# Fitting a minibinder around a leucine on a DUF721 protein

A leucine on one helix of our target, a DUF721 domain-containing protein from a Gammaproteobacteria bacterium, sits ringed by side chains of a 64-residue minibinder.

Target: MSKSEAKSLSELIGASGSGLAGLAREARKRASLTDHLRSNISAPLGDGIQHCDLRPDGTLVVAATSPEWAAKLRYAEAELRSLCTDIGQTPMSVKVRVAS

Starting binder: SEFGGFSPEFLEEMQFLLDNPEFLDREELYRAYQEIAKEGGEERAEAFYRELLRRYEEKAREQQ

Here is the predicted structure of the unmutated complex.
């Protein structure tokens, strides 16, 4: 019966896209991306990155720890894009903001 | 806990959020509370949410 297979697929889709599992997956994705960018960006820029989020619309949002770090990180957009590409991510745009 | 109705996978997700609250915003943290309340009741969810917010605020201060 195809419904049992559809239920199994439906369960996987639900687990990945909603509920606590979805929130934890999103947090893990943001944590992994943040660690990658902080660890590999030209020093000392990593010290200015609080967290990063690649949004569904393709915007890489970089939350900087201060306005001064945000200004510096805005000049590093090409490097930020390159580092995302290294892990198979291709942002359409980069937005740097101050973490609040 | 798994004794009280949380699966090991659910507990792992809860623990990850406690250790990494800065990667969700406050609306998402509240949704985590709602999911935990659905799974294990409001009393446990409130205890978890109180600790989650405490850690969220602590990490924000450490980065200021």
């Amino acid at each position: 019966m195809s419904k049992s297979e559809a239920k199994s697929l439906s369960e996987l889709i639900g687990a990945s896209g909603s509920g606590l599992a979805g929130l934890a997956r999103e947090a893990r994705k943001r944590a992994s991306l943040t660690d990658h960018l902080r660890s590999n960006i030209s020093a000392p820029l990593g010290d200015g990155i609080q967290h990063c989020d690649l949004r569904p619309d393709g915007t890489l949002v970089v939350a900087a720890t201060s306005p001064e770090w945000a200004a510096k990180l805005r000049y590093a957009e090409a490097e930020l894009r390159s580092l995302c590409t290294d892990i198979g991510q291709t942002p359409m745009s980069v937005k740097v903001r101050v973490a609040s | 806990s798994e004794f009280g109705g949380f699966s090991p996978e659910f507990l792992e997700e809860m623990q990850f959020l406690l250790d990494n609250p800065e990667f969700l915003d406050r609306e998402e943290l509240y949704r985590a509370y709602q999911e935990i309340a659905k799974e294990g009741g409001e009393e446990r969810a409130e205890a978890f949410y109180r600790e989650l917010l405490r850690r969220y605020e602590e990490k924000a201060r450490e980065q200021q």

That leucine is target L20. Farther along its helix come small alanines and two arginines, R28 and R30, while a nearby strand offers Q50 and H51. Each variant swaps binder residues in the working design, the best one so far. All structures are computed, and each swap's effect is inferred from the modelled interface rather than measured.

## 1. Binder L17 and F23

Do L17->H and F23->W push predicted affinity up or down?

Result: Far down.

In the working design, L17 rests against target L20 and A24. The loop residue F23 spans target A27, R30, A31, T34 and H51, and makes a backbone hydrogen bond to R30. Histidine brings polarity to a greasy patch and tryptophan needs extra room, so either could be responsible. The variant has no reliable pose to inspect.

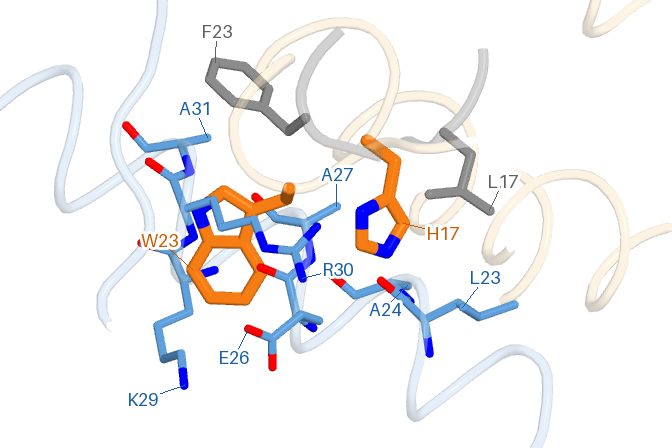
F23->W and L17->H laid onto the earlier pose near target A24, A27 and R30, with old side chains gray, new ones orange and target residues blue. These views use one predicted model apiece and draw its polar contacts as dashes; a bond that most other predictions lack is treated as absent in the text.

## 2. Binder E13 and R31

In the model, do E13->D and R31->E tighten or loosen the complex?

Result: Neither; it is about the same.

The shorter acid at 13 keeps target L20 and A24, gives up A21 and forms a salt bridge with R28. E31 settles against target L23, which the arginine only grazed. These new contacts bring no clear gain, and neither swap stays.

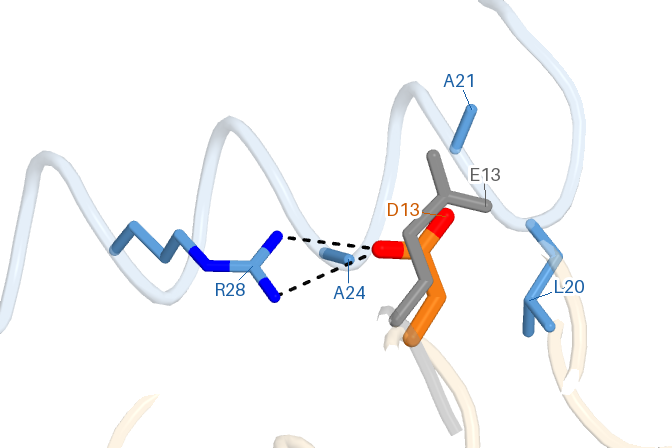
E13->D beside target L20, A21, A24 and R28.

## 3. Binder E12, E13, F16 and Q63

In what direction, if any, would E12->D, E13->Y, F16->E and Q63->I move predicted binding?

Result: Sharply downward.

The model cannot place this variant with confidence. F16 had covered target A27 and R28, and glutamate replaces that broad ring with a charge. Isoleucine cannot reproduce Q63's side-chain hydrogen bond to target Q50. With E13's contacts also at stake, though E12 has no steady ones, the blame cannot be assigned.

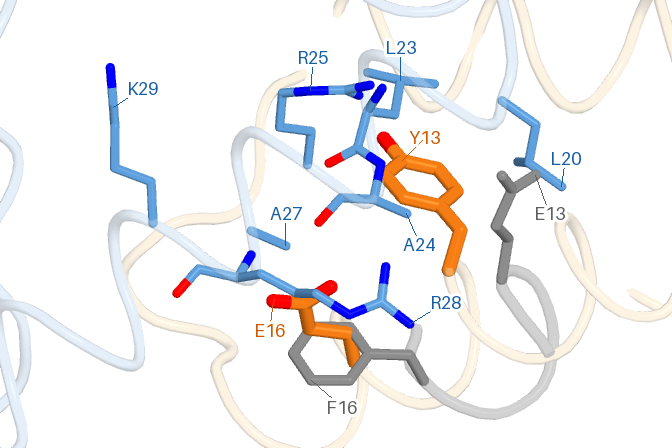
E13->Y and F16->E laid onto the earlier pose near target L20, A24, A27 and R28.

## 4. Binder I36 and E57

I36->V with E57->D: good idea or bad idea for binding?

Result: Good idea; predicted affinity rises.

Valine, one carbon smaller, only brushes target L20 where isoleucine packed against it. Position 57 has no steady target contact with either acid. The contacts don't explain the gain, but both swaps enter the working design.

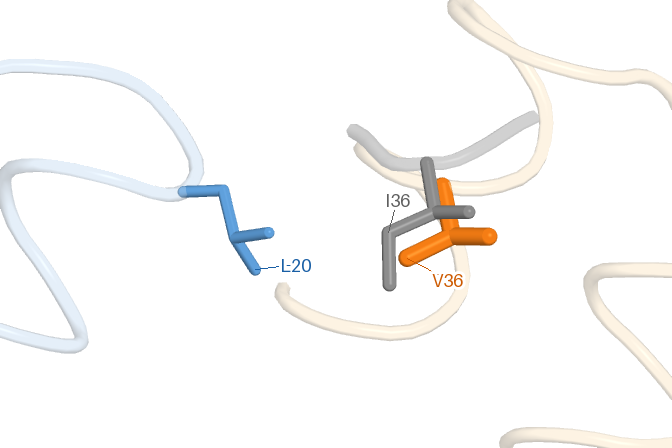
I36->V beside target L20.

## 5. Binder M14 and A60

Are M14->V and A60->M expected to strengthen, weaken or preserve binding?

Result: They preserve it, by this estimate.

Position 14 skims target L20 with either residue. Methionine's longer reach at 60 turns a glancing contact with target Q50 into real packing, without an evident overall benefit. The working design is unchanged.

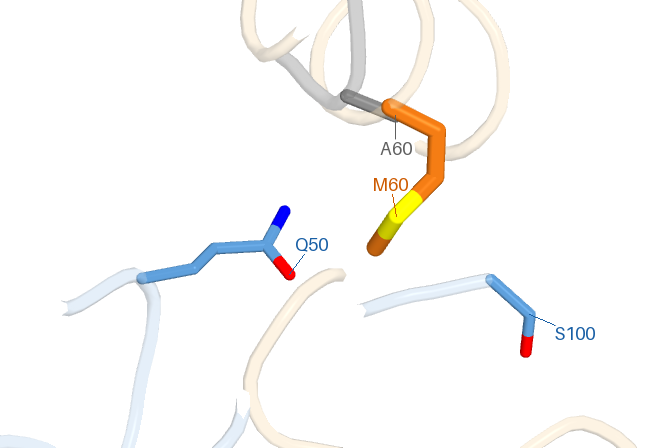
A60->M beside target Q50 and S100.

## 6. Binder E13, F23, A32 and Q63

Do E13->K, F23->Y, A32->K and Q63->N raise or lower modelled affinity?

Result: They lower it greatly.

No dependable pose emerges. The two lysines add positive charge facing a helix that already carries arginines, and K32 puts a long side chain where alanine just reached target L20 and L23. Tyrosine adds a hydroxyl to the well-surrounded ring at 23, while asparagine shortens the reach to target Q50. Any of these might contribute.

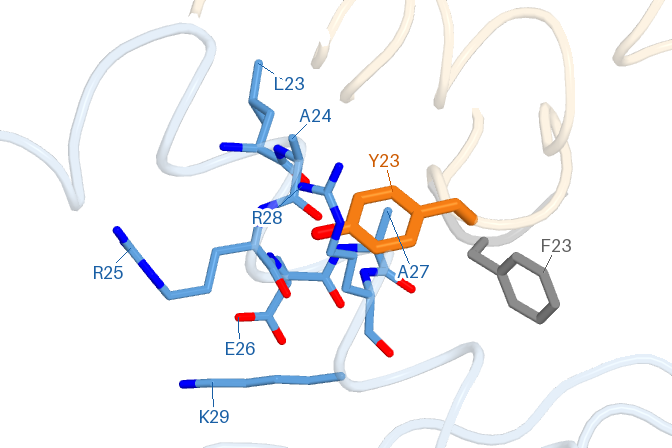
F23->Y laid onto the earlier pose near target A24, A27 and R28.

## 7. Binder L17 and V36

Does the computed complex tighten or loosen with L17->N and V36->I?

Result: It loosens drastically.

Isoleucine at 36 simply restores a residue that the starting design accommodates, so suspicion falls on N17. Leucine offers target L20 and A24 a nonpolar surface, whereas a buried amide would need hydrogen-bond partners that those side chains cannot supply. This remains an inference, since the variant's placement is uncertain.

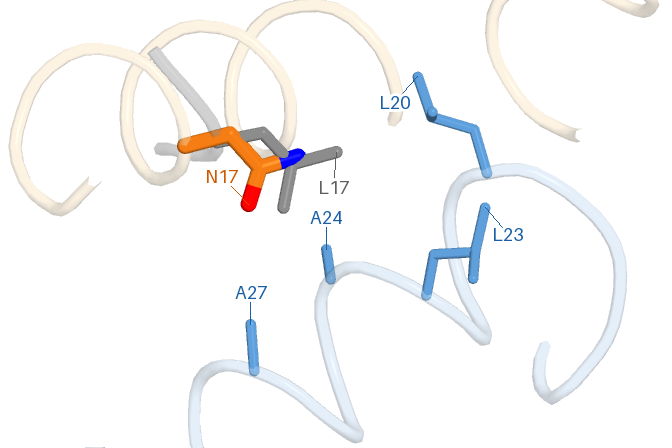
L17->N laid onto the earlier pose near target L20, L23, A24 and A27.

## 8. Binder F23 and Q63

Which way, if any, do F23->D and Q63->G shift predicted binding?

Result: Steeply downward.

D23 retains target A27, R30 and A31, along with the backbone hydrogen bond, but falls short of T34 and H51. G63 loses the hydrogen bond to target Q50 and only grazes Q50 and T65. The ring's lost reach is a plausible cause, although glycine may also destabilize the binder's last helix.

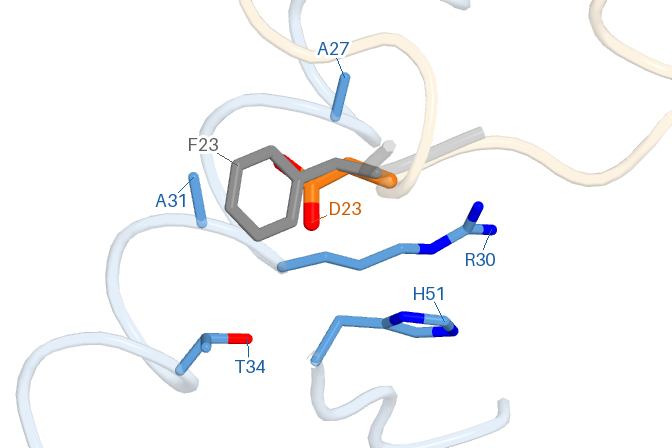
F23->D with target A27, R30, A31, T34 and H51.

## 9. Binder E13 and A60

Are E13->W and A60->N a good or bad idea for binding?

Result: Neither, really. Predicted binding holds steady.

Tryptophan covers target L20, A21 and A24 as glutamate did, minus the hydrogen bond to A21's backbone. Position 13 apparently has room for a large ring. N60 loses alanine's faint contact with target Q50. Neither swap is kept.

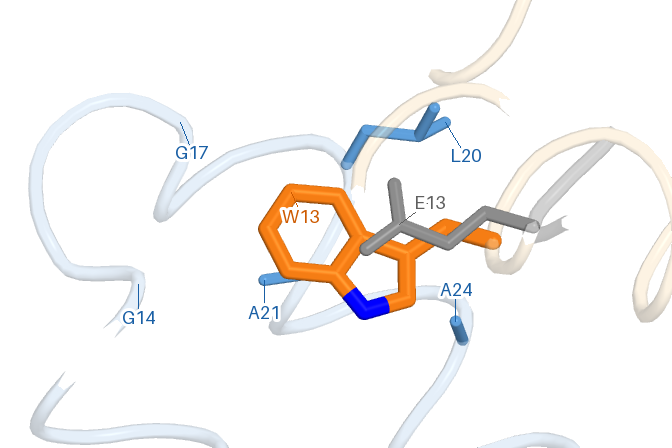
E13->W beside target L20, A21 and A24.

## 10. Binder L17, R31, E35 and Q64

What is the best estimate for L17->Y, R31->Q, E35->N and Q64->S: stronger, weaker or unchanged binding?

Result: Much weaker, by this estimate.

The model finds no convincing arrangement. Tyrosine may be too bulky for leucine's place against target L20 and A24, making it another replacement at 17 that accompanies a large drop. However, R31's packing on target L23, E35's on G19 and L20, and Q64's light touch on T65 are all at stake too.

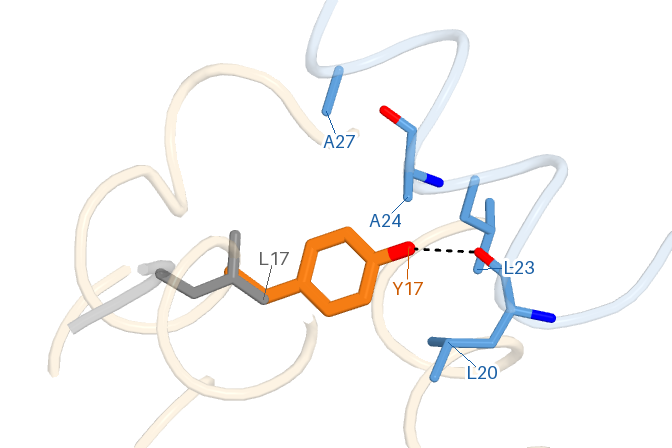
L17->Y with target L20, L23, A24 and A27.

## 11. Binder E13 and F16

Do E13->A and F16->V nudge predicted affinity up or down?

Result: Neither direction, it seems.

A13 holds only target L20, and V16 trades target A27 for A24 while keeping R28. Meanwhile, binder M14 packs against target L20 and binder L17 picks up target L23. Neighbours may be compensating for the smaller side chains. The working design stands.

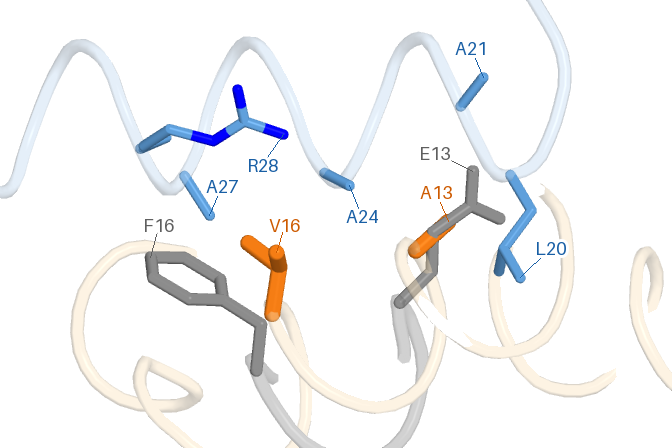
E13->A and F16->V with target L20, A21, A24, A27 and R28.

## 12. Binder E12, E13, F16 and E28

In the model, do E12->A, E13->M, F16->Y and E28->N make the complex tighter or looser?

Result: Far looser.

N28 still meets target L23, but a neutral amide cannot keep the salt bridge to R30. M13 loses target A24 and the hydrogen bond to A21. Y16 leaves target A27 for L9, I13 and A24, keeping R28, and A12 grazes target L9. Binder L24 also loses target A27.

New salt bridges join binder D25 to target R30 and binder R31 to target E26. Extra contacts evidently need not mean a better fit.

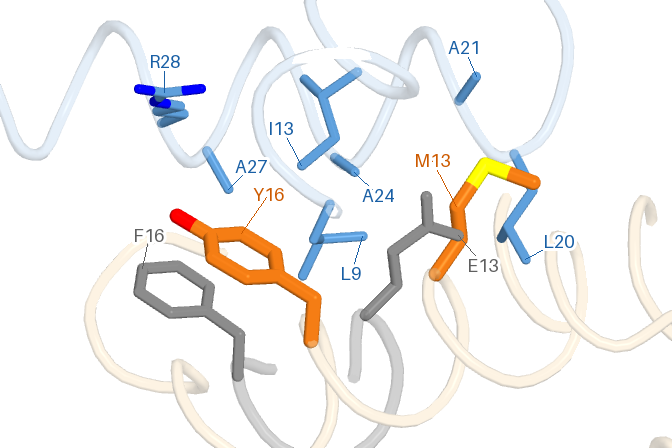
F16->Y and E13->M with target L9, I13, L20, A24, A27 and R28.

## 13. Binder E13, D25, A60 and Q63

Where would E13->D, D25->S, A60->M and Q63->A move predicted binding?

Result: Upward.

D13 exchanges its contacts with target A21 for a salt bridge to R28. M60 and A63 both pack against target Q50, although Q63's hydrogen bond is gone. Position 25 stays on the fringe of target R30.

D13 and M60 each appeared earlier in variants that made no difference, so the gain may come from the combination or from the other two swaps. All four join the working design.

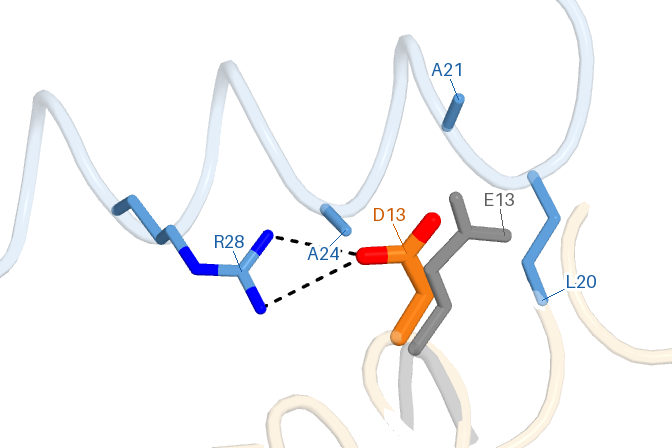
E13->D with target L20, A21, A24 and R28.

## 14. Binder A37 and R44

A37->V plus R44->A: helpful or harmful for binding?

Result: Neither. Predicted affinity hardly moves.

These positions, in the binder's second and third helices, have no steady target contact before or after. That fits the neutral outcome, and both swaps are set aside.

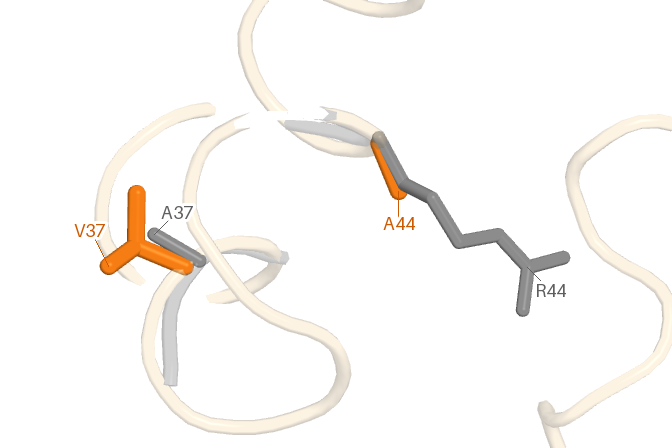
A37->V and R44->A, with no target residue close enough to draw.

## 15. Binder D13 and E28

Should we expect D13->N and E28->D to strengthen, weaken or preserve binding?

Result: They weaken it greatly, by this estimate.

N13 keeps target L20 and A24, but its salt bridge to R28 becomes a hydrogen bond. D28 keeps both target L23 and the salt bridge to R30. Binder L17 gains target L23, while binder L24 loses target A27, as in variant 12.

Earlier variants tolerate uncharged residues at 13, so the shorter acid at 28 is a suspect: it may shift the neighbouring loop. The swaps are not tested separately.

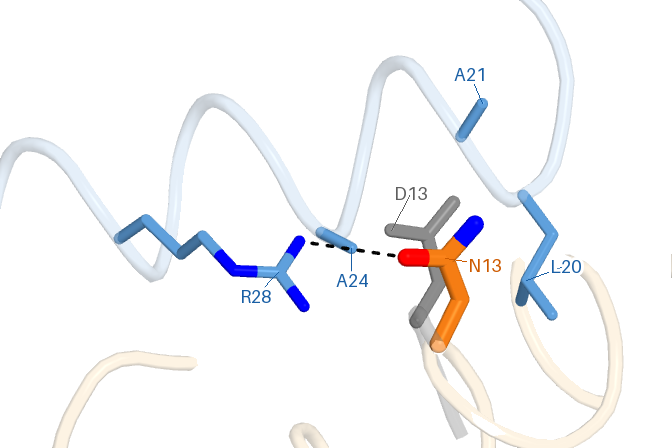
D13->N beside target L20, A21, A24 and R28.

## 16. Binder F10 and E62

Do F10->M and E62->A send modelled affinity up or down?

Result: Neither, as far as the model can tell.

Methionine takes over the ring's packing against target L20, suggesting that a flexible nonpolar side chain can serve here, although binder L17 loses touch with that leucine. Position 62 stays clear of the target. Neither swap is adopted.

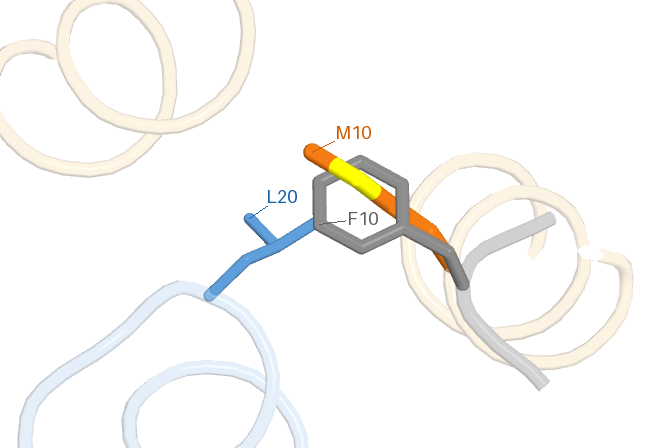
F10->M beside target L20.

## What this target wants

The best design overall is variant 13, which carries E13->D, D25->S, I36->V, E57->D, A60->M and Q63->A. Its modelled interface is confident, and it is predicted to bind better than the start.

Final binder: SEFGGFSPEFLEDMQFLLDNPEFLSREELYRAYQEVAKEGGEERAEAFYRELLRRYDEKMREAQ

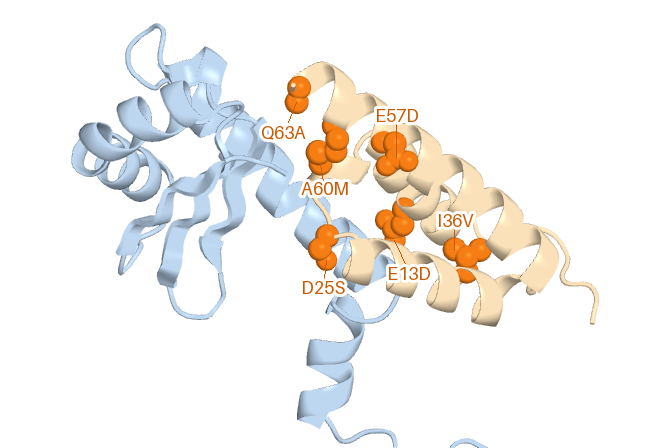
The final complex, with the target pale blue, the binder pale orange and side chains that differ from the start as orange spheres.

The predictions favor a largely nonpolar collar around target L20, formed by binder F10, L17 and V36 with help from D13 and E35. They favor leucine at 17, phenylalanine at 23 reaching across to target T34 and H51, and glutamate at 28 pairing with target R30. Every variant that alters one of those three fares far worse, though always with other swaps present.

Elsewhere there is more freedom. Aspartate at 13 pairs with target R28, but alanine and tryptophan are tolerated. Methionine can serve at 10, and valine at 16 alongside A13. Binder M60 and A63 meet target Q50 without needing a hydrogen bond.

The predictions argue against polar or bulky residues at 17, resizing or adding polarity to the ring at 23, shortening or neutralizing the acid at 28, and pulling binder L24 away from target A27.